Reading a minibinder interface on a YbaB/EbfC family protein

The target is a YbaB/EbfC family nucleoid-associated protein from Saccharopolyspora indica: MNADLPEMTDLLQRMQHQQAEIDRIRRDIDSSLVSGCSRDNEVTATVRGTGRFTEIAIDPEALRRYDARDIGEMVAEAANDALEQLAKTAEQRLTPVLGELG

The starting binder has 78 residues: QSLFLSDEGQAEARDAMRKLIRHIRRYKSGSDDDDDDDEDLSADELEDLYRQFLPFQIYLFFSGDSDEAESQFRDFIQ

The two are predicted to dock like this:
């Protein structure tokens, strides 16, 4: 019990403020939409920041060119890319608030 | 990605958070009881513990995992 009252009160207030900023950023991300695509851009996946996919768009030409297994692999590729783009967005938004830890 | 923590890093972050909460609780309560084995910490040292915890909190947000120490911190900070 060695910190004086003003220093500890200041720490608690700064922690509460930073946590509120993180919560606001998390809510903004959760309400956003992020897209990813397959390697040839023939399938596009859109994911909400909560991780819920809202759309898979498939180029009709791809449906004529590829069988179902290939289309499934392209969907997985687009979905994984969308999730990677979401992770990058979240990192870009949160890193400045937290600073880089050394 | 860049926010991934090793098992040891996660354990250290949990310990830092529990230590932080314990010391601030003692301070807020005004307890004279000195029955734990942790050293008294300055506000600067407590802030360092908080900064050690933050990457783990972010990891939990994006992994979808839950953690008891993080839950205790969220209850504490309210």

The site is largely helical. It includes the target's nonpolar M8, L11, L12, M15, L94 and L98, alongside its polar R14, Q18, Q19, D23 and R26. All structures and binding effects here are computed, not measured. Each candidate makes substitutions in the parent, the best binder so far.

Problem. Binder A43 in helix 2 touches target E7, while the loop residues L3 and S66 have no steady partner. What does L3F/A43I/S66P do?

Solution. Predicted binding is much weaker. I43 reaches target D4, E7 and M8, and both loop positions stay unengaged. Isoleucine may crowd a spot suited to alanine, though the contacts do not settle the cause.

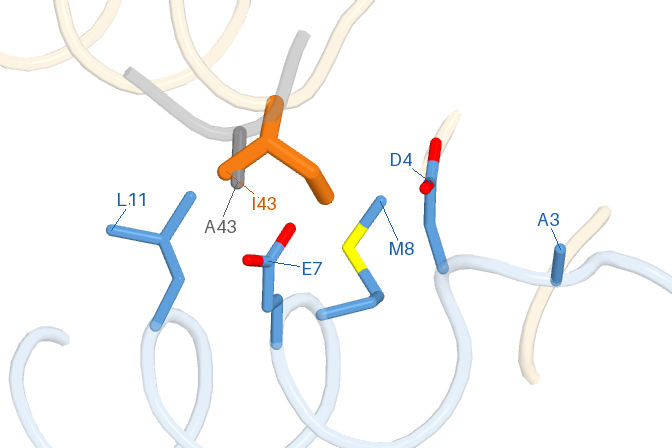
A43I near target D4, E7 and M8, with the old side chain gray, the new one orange and target residues blue. The close-ups each come from a single predicted structure, whose polar contacts are dashed; the description keeps to bonds found in a majority of the models.

Problem. Binder L20 in helix 1 grazes target M15, A43 meets target E7, and F61 in helix 2 rests on target I22 and R26. How does L20V/A43E/F61Y fare?

Solution. It is far less likely to bind, by the model, and has no reliable placement. Repulsion between the new glutamate and target E7 is one possible reason.

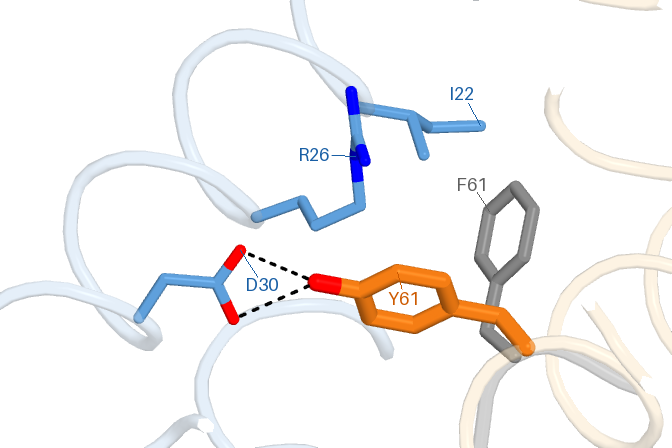
F61Y with target I22, R26 and D30.

Problem. Binder Y27 in helix 1 lies against target D4, L5 and M8, F61 against target I22 and R26, and R74 in helix 3 pairs with target D23. What about Y27W/F61Y/R74K?

Solution. The set is predicted to strengthen binding and becomes the parent. W27 covers target L5, M8 and L12, a greasy patch that plausibly suits a larger ring. Y61 touches target R26 and L94, and hydrogen-bonds to D30 and the R26 backbone. K74 keeps the salt bridge and adds a hydrogen bond to target Q19. The credit cannot be divided.

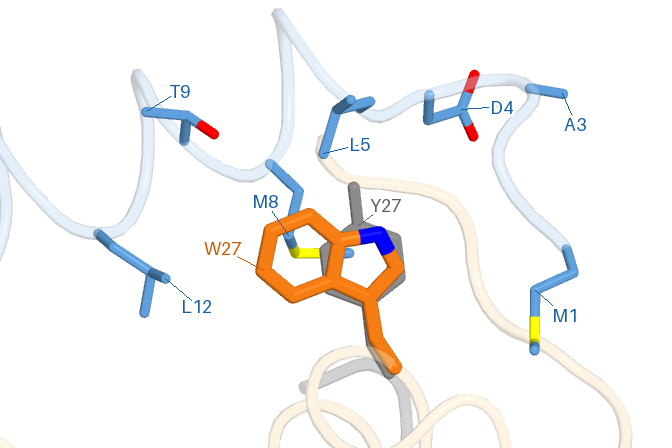
Y27W with target L5, M8 and L12.

Problem. In helix 2, binder Y50 contacts target M15, Q18 and L101 and hydrogen-bonds to Q18 and Q19. Binder R51 also touches target L101, while F76 has no steady contact. What follows from Y50M/R51L/F76Y?

Solution. The change is computed to be strongly unfavorable, and no dependable complex forms. Methionine lacks tyrosine's ring and hydroxyl, which may matter beside two glutamines.

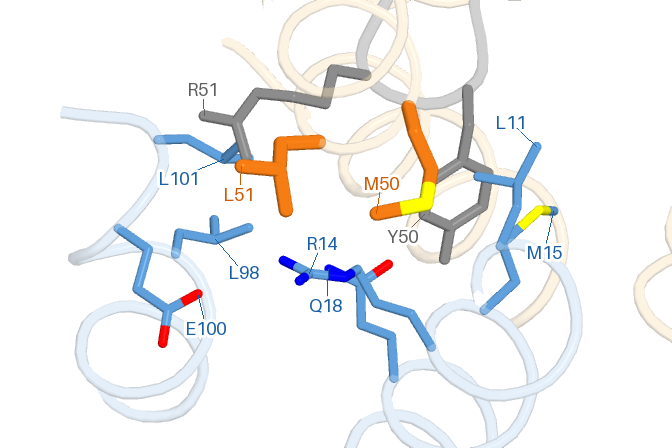
Y50M/R51L with target M15, Q18 and L101.

Problem. Binder K28 brushes target L12, L54 lightly meets target Q18, Q19, I22 and L98, and Y50 reaches the target glutamines. How does K28F/Y50A/L54F compare?

Solution. Predicted binding is far weaker, with the binder's position uncertain. Alanine gives up most of the side chain at 50, and phenylalanines elsewhere apparently cannot compensate.

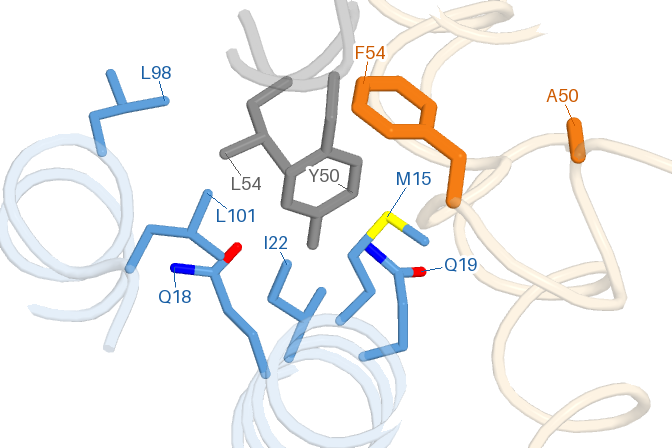
Y50A/L54F overlaid on the parent's pose, with target M15, Q18, Q19 and L98.

Problem. In helix 2, binder I58 sits on target L94 and L98, and F62 on target A90, E91 and L94. Binder F73 in helix 3 lies against target Q19. What does I58L/F62L/F73N do?

Solution. It is less likely to bind, by the model. L58 keeps both partners and N73 hydrogen-bonds to target Q19, but binder L62 and Y61 lose target L94, and binder E47 loses its salt bridge to target R14. New hydrogen bonds seem not to repay these losses.

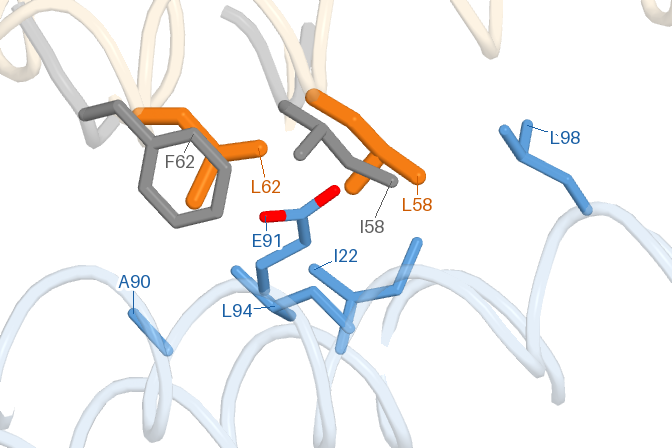
I58L/F62L with target A90, E91, L94 and L98.

Problem. Binder W27 covers target L5, M8 and L12, R51 touches target L101, and P55 in helix 2 touches target L98. What is the effect of W27Y/R51V/P55Y?

Solution. It is predicted to weaken binding greatly. Y27 retains those partners and hydrogen-bonds to target T9, and Y55 still meets target L98. However, V51 scarcely reaches target L101 and binder I58 leaves target L94, suggesting that helix 2 sits less snugly.

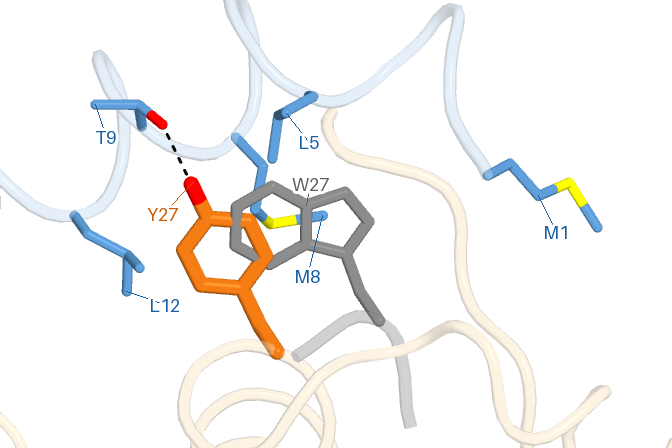
W27Y with target L5, M8, T9 and L12.

Problem. Binder K28 skims target L12, F73 rests on target Q19, and F76 has no regular partner. How does K28R/F73Y/F76R fare?

Solution. This candidate is much less likely to bind, by the model, and finds no trustworthy pose. Making two helix 3 phenylalanines more polar might disturb the binder's own packing.

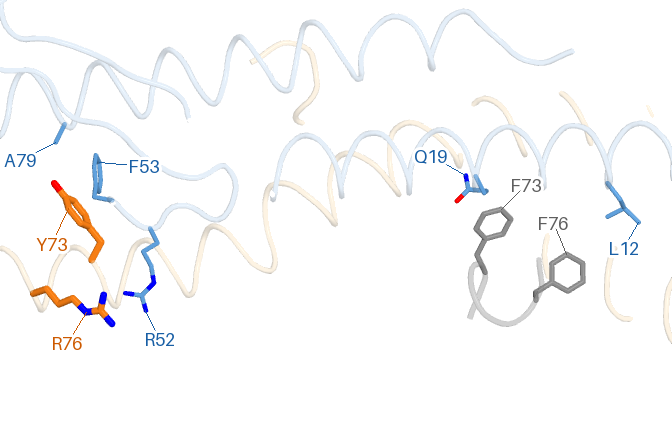
F73Y/F76R overlaid on the parent's pose, with target L12 and Q19 among the residues drawn.

Problem. Binder Y50, L54 and F73 all lie near target Q19, with Y50 hydrogen-bonded to it. What happens with Y50M/L54V/F73N?

Solution. Predicted binding is much weaker, and the complex is poorly defined. Removing two rings and shortening a leucine probably leaves this region underfilled.

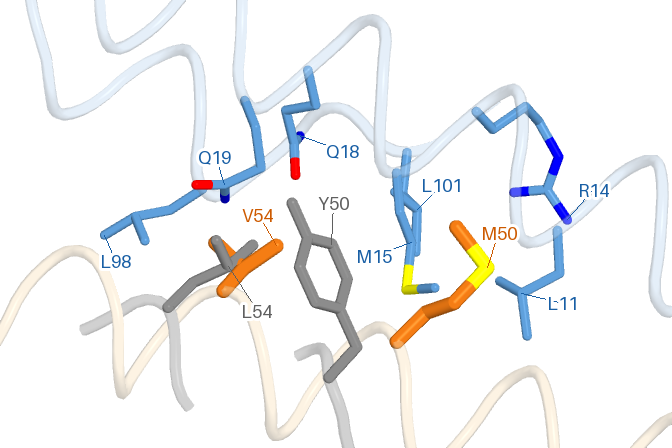
Y50M/L54V overlaid on the parent's pose, with target M15, Q18, Q19 and L98.

Problem. Binder K28 is just within reach of target L12, R51 meets target L101, and F73 meets target Q19. What does K28L/R51E/F73Y bring?

Solution. The combination is computed to be very unfavorable, without a convincing placement. It shares F73Y with an earlier loss, but reversing the charge at 51 could equally be responsible.

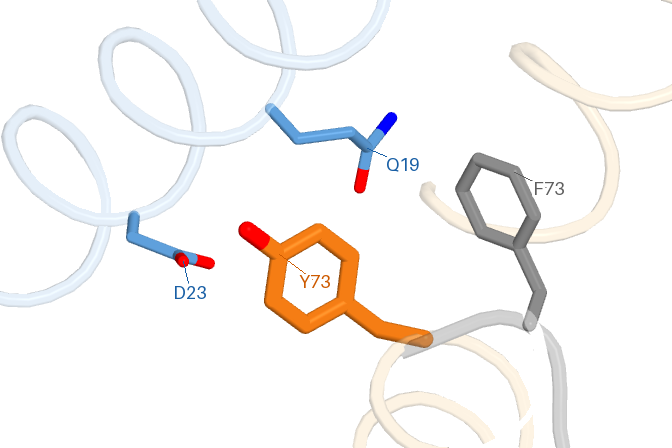
F73Y overlaid on the parent's pose, with target Q19 and D23.

Problem. The binder's Q1 and S2, in its opening loop, make no steady contact, while F62 touches target A90, E91 and L94. How does Q1S/S2I/F62L compare?

Solution. Predicted binding is stronger, and these substitutions are carried forward. S1 grazes target E91, I2 settles against target T95, and L62 keeps all three partners. The added nonpolar contact may help. F62L has now appeared in both a loss and a gain, so its own effect is unclear.

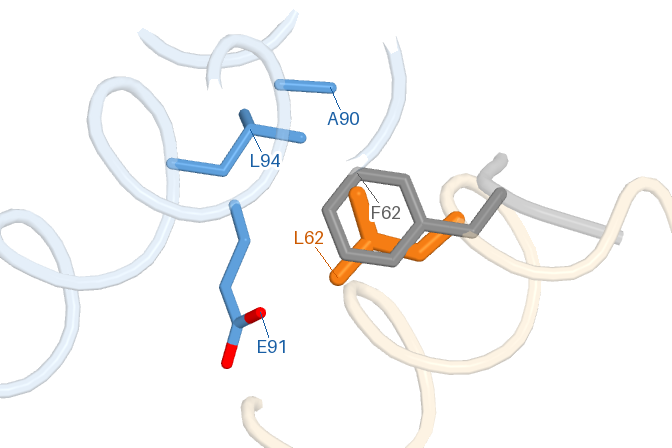
F62L with target A90, E91 and L94.

Problem. Binder A43 touches target E7, E47 lies on target L11 and pairs with target R14, and I58 sits on target L94 and L98. What about A43I/E47K/I58N?

Solution. The set is predicted to weaken binding. I43 adds target M8, and K47 touches target L11 and L101 but cannot pair with arginine. N58 hardly engages the two target leucines. A new salt bridge from binder E70 to target R26 seemingly fails to offset the lost charge pair and nonpolar packing.

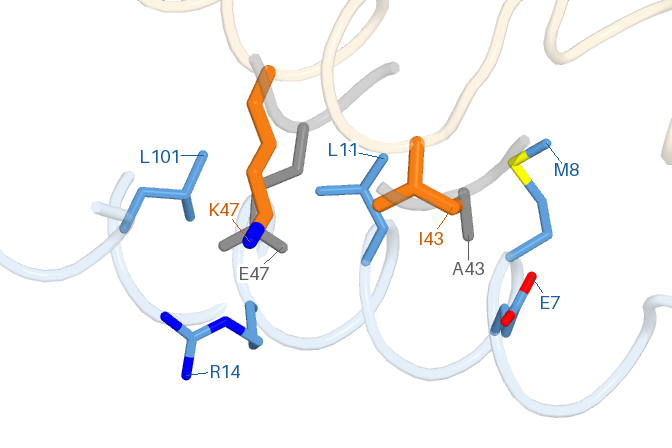
A43I/E47K with target E7, M8, L11 and R14.

Problem. Binder G30 is an unengaged loop residue, and Y61 hydrogen-bonds to target R26 and D30. In helix 3, I77 contacts target M15, Q16 and Q19. What does G30P/Y61L/I77L do?

Solution. Predicted binding is about the same, and the parent stays. P30 remains unengaged. L61 touches target R26 and L94 without hydrogen bonds, while L77 retains target Q19 and a backbone hydrogen bond to Q16. The tyrosine's hydrogen bonds therefore look dispensable in this setting.

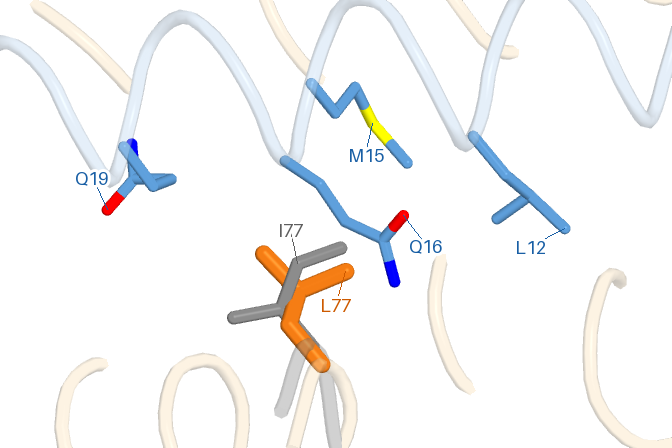
I77L with target M15, Q16 and Q19.

Problem. Binder S1 grazes target E91, G30 has no steady partner, and I77 rests on target M15, Q16 and Q19. How does S1I/G30I/I77H fare?

Solution. It is far less likely to bind, by the model. Neither new isoleucine engages, H77 only brushes the two glutamines, and binder K74 loses its hydrogen bond to target Q19. A polar ring may fit here less well than an aliphatic side chain.

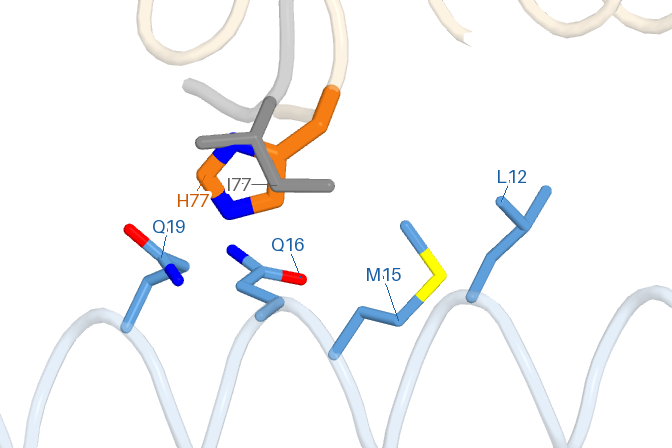
I77H with target M15, Q16 and Q19.

Problem. Binder G30 has no regular contact, I58 covers target L94 and L98, and F73 lies on target Q19. What follows from G30S/I58L/F73A?

Solution. The result is computed to be strongly unfavorable. S30 stays unengaged and L58 keeps both leucines, but A73 scarcely reaches target Q19. Binder F76 now meets that glutamine, while binder I24, E47 and L62 lose target L12, R14 and L94, respectively. Such scattered losses suggest a shifted fit.

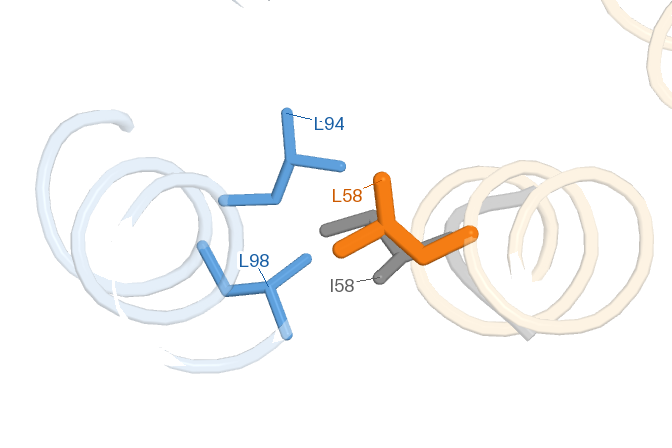
I58L with target L94 and L98.

Problem. Binder I2 touches target T95, Y50 hydrogen-bonds to target Q18 and Q19, and K74 engages target Q19 and D23. What does I2V/Y50F/K74N do?

Solution. Predicted binding is far weaker, with no reliable pose. Phenylalanine keeps the ring but lacks the hydroxyl, and asparagine cannot form a salt bridge. Either loss could undermine the polar contacts around target Q19.

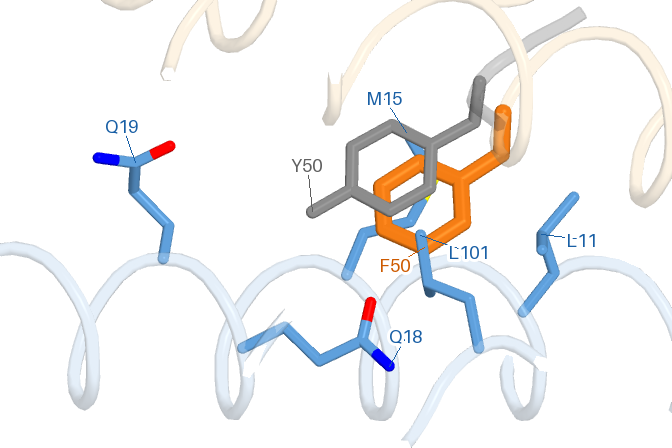
Y50F with target M15, Q18 and Q19.

The best design carries Q1S/S2I/Y27W/F61Y/F62L/R74K. Its modelled interface is confident, and its predicted binding is much stronger than that of the start: SILFLSDEGQAEARDAMRKLIRHIRRWKSGSDDDDDDDEDLSADELEDLYRQFLPFQIYLYLSGDSDEAESQFKDFIQ

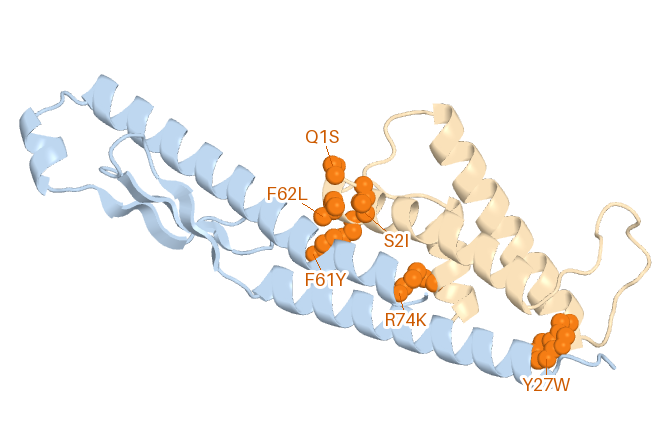
The whole final complex, with the target pale blue, the binder pale orange and side chains that differ from the start as orange spheres.

Since substitutions always came in groups, advice on single positions is inference. The predictions favor nonpolar cover at both ends of the site. At one end, binder W27 and I24 meet target L12, with W27 and L46 also covering target M8. At the other, binder L54, P55, I58 and L62 meet the target's L94 and L98 patch, with binder I2 on target T95. Binder position 61 appears to accept tyrosine or leucine.

In the middle, the predictions favor binder Y50, offering both ring and hydroxyl to the target's M15, Q18 and Q19 region, together with F73 and an aliphatic residue at 77. They also favor an acid at 47 facing target R14, a base at 74 facing target D23, and R51 reaching target L101. Every candidate that replaced binder Y50, R51, I58 or F73, or enlarged A43, had weaker predicted binding, so those are the changes to avoid.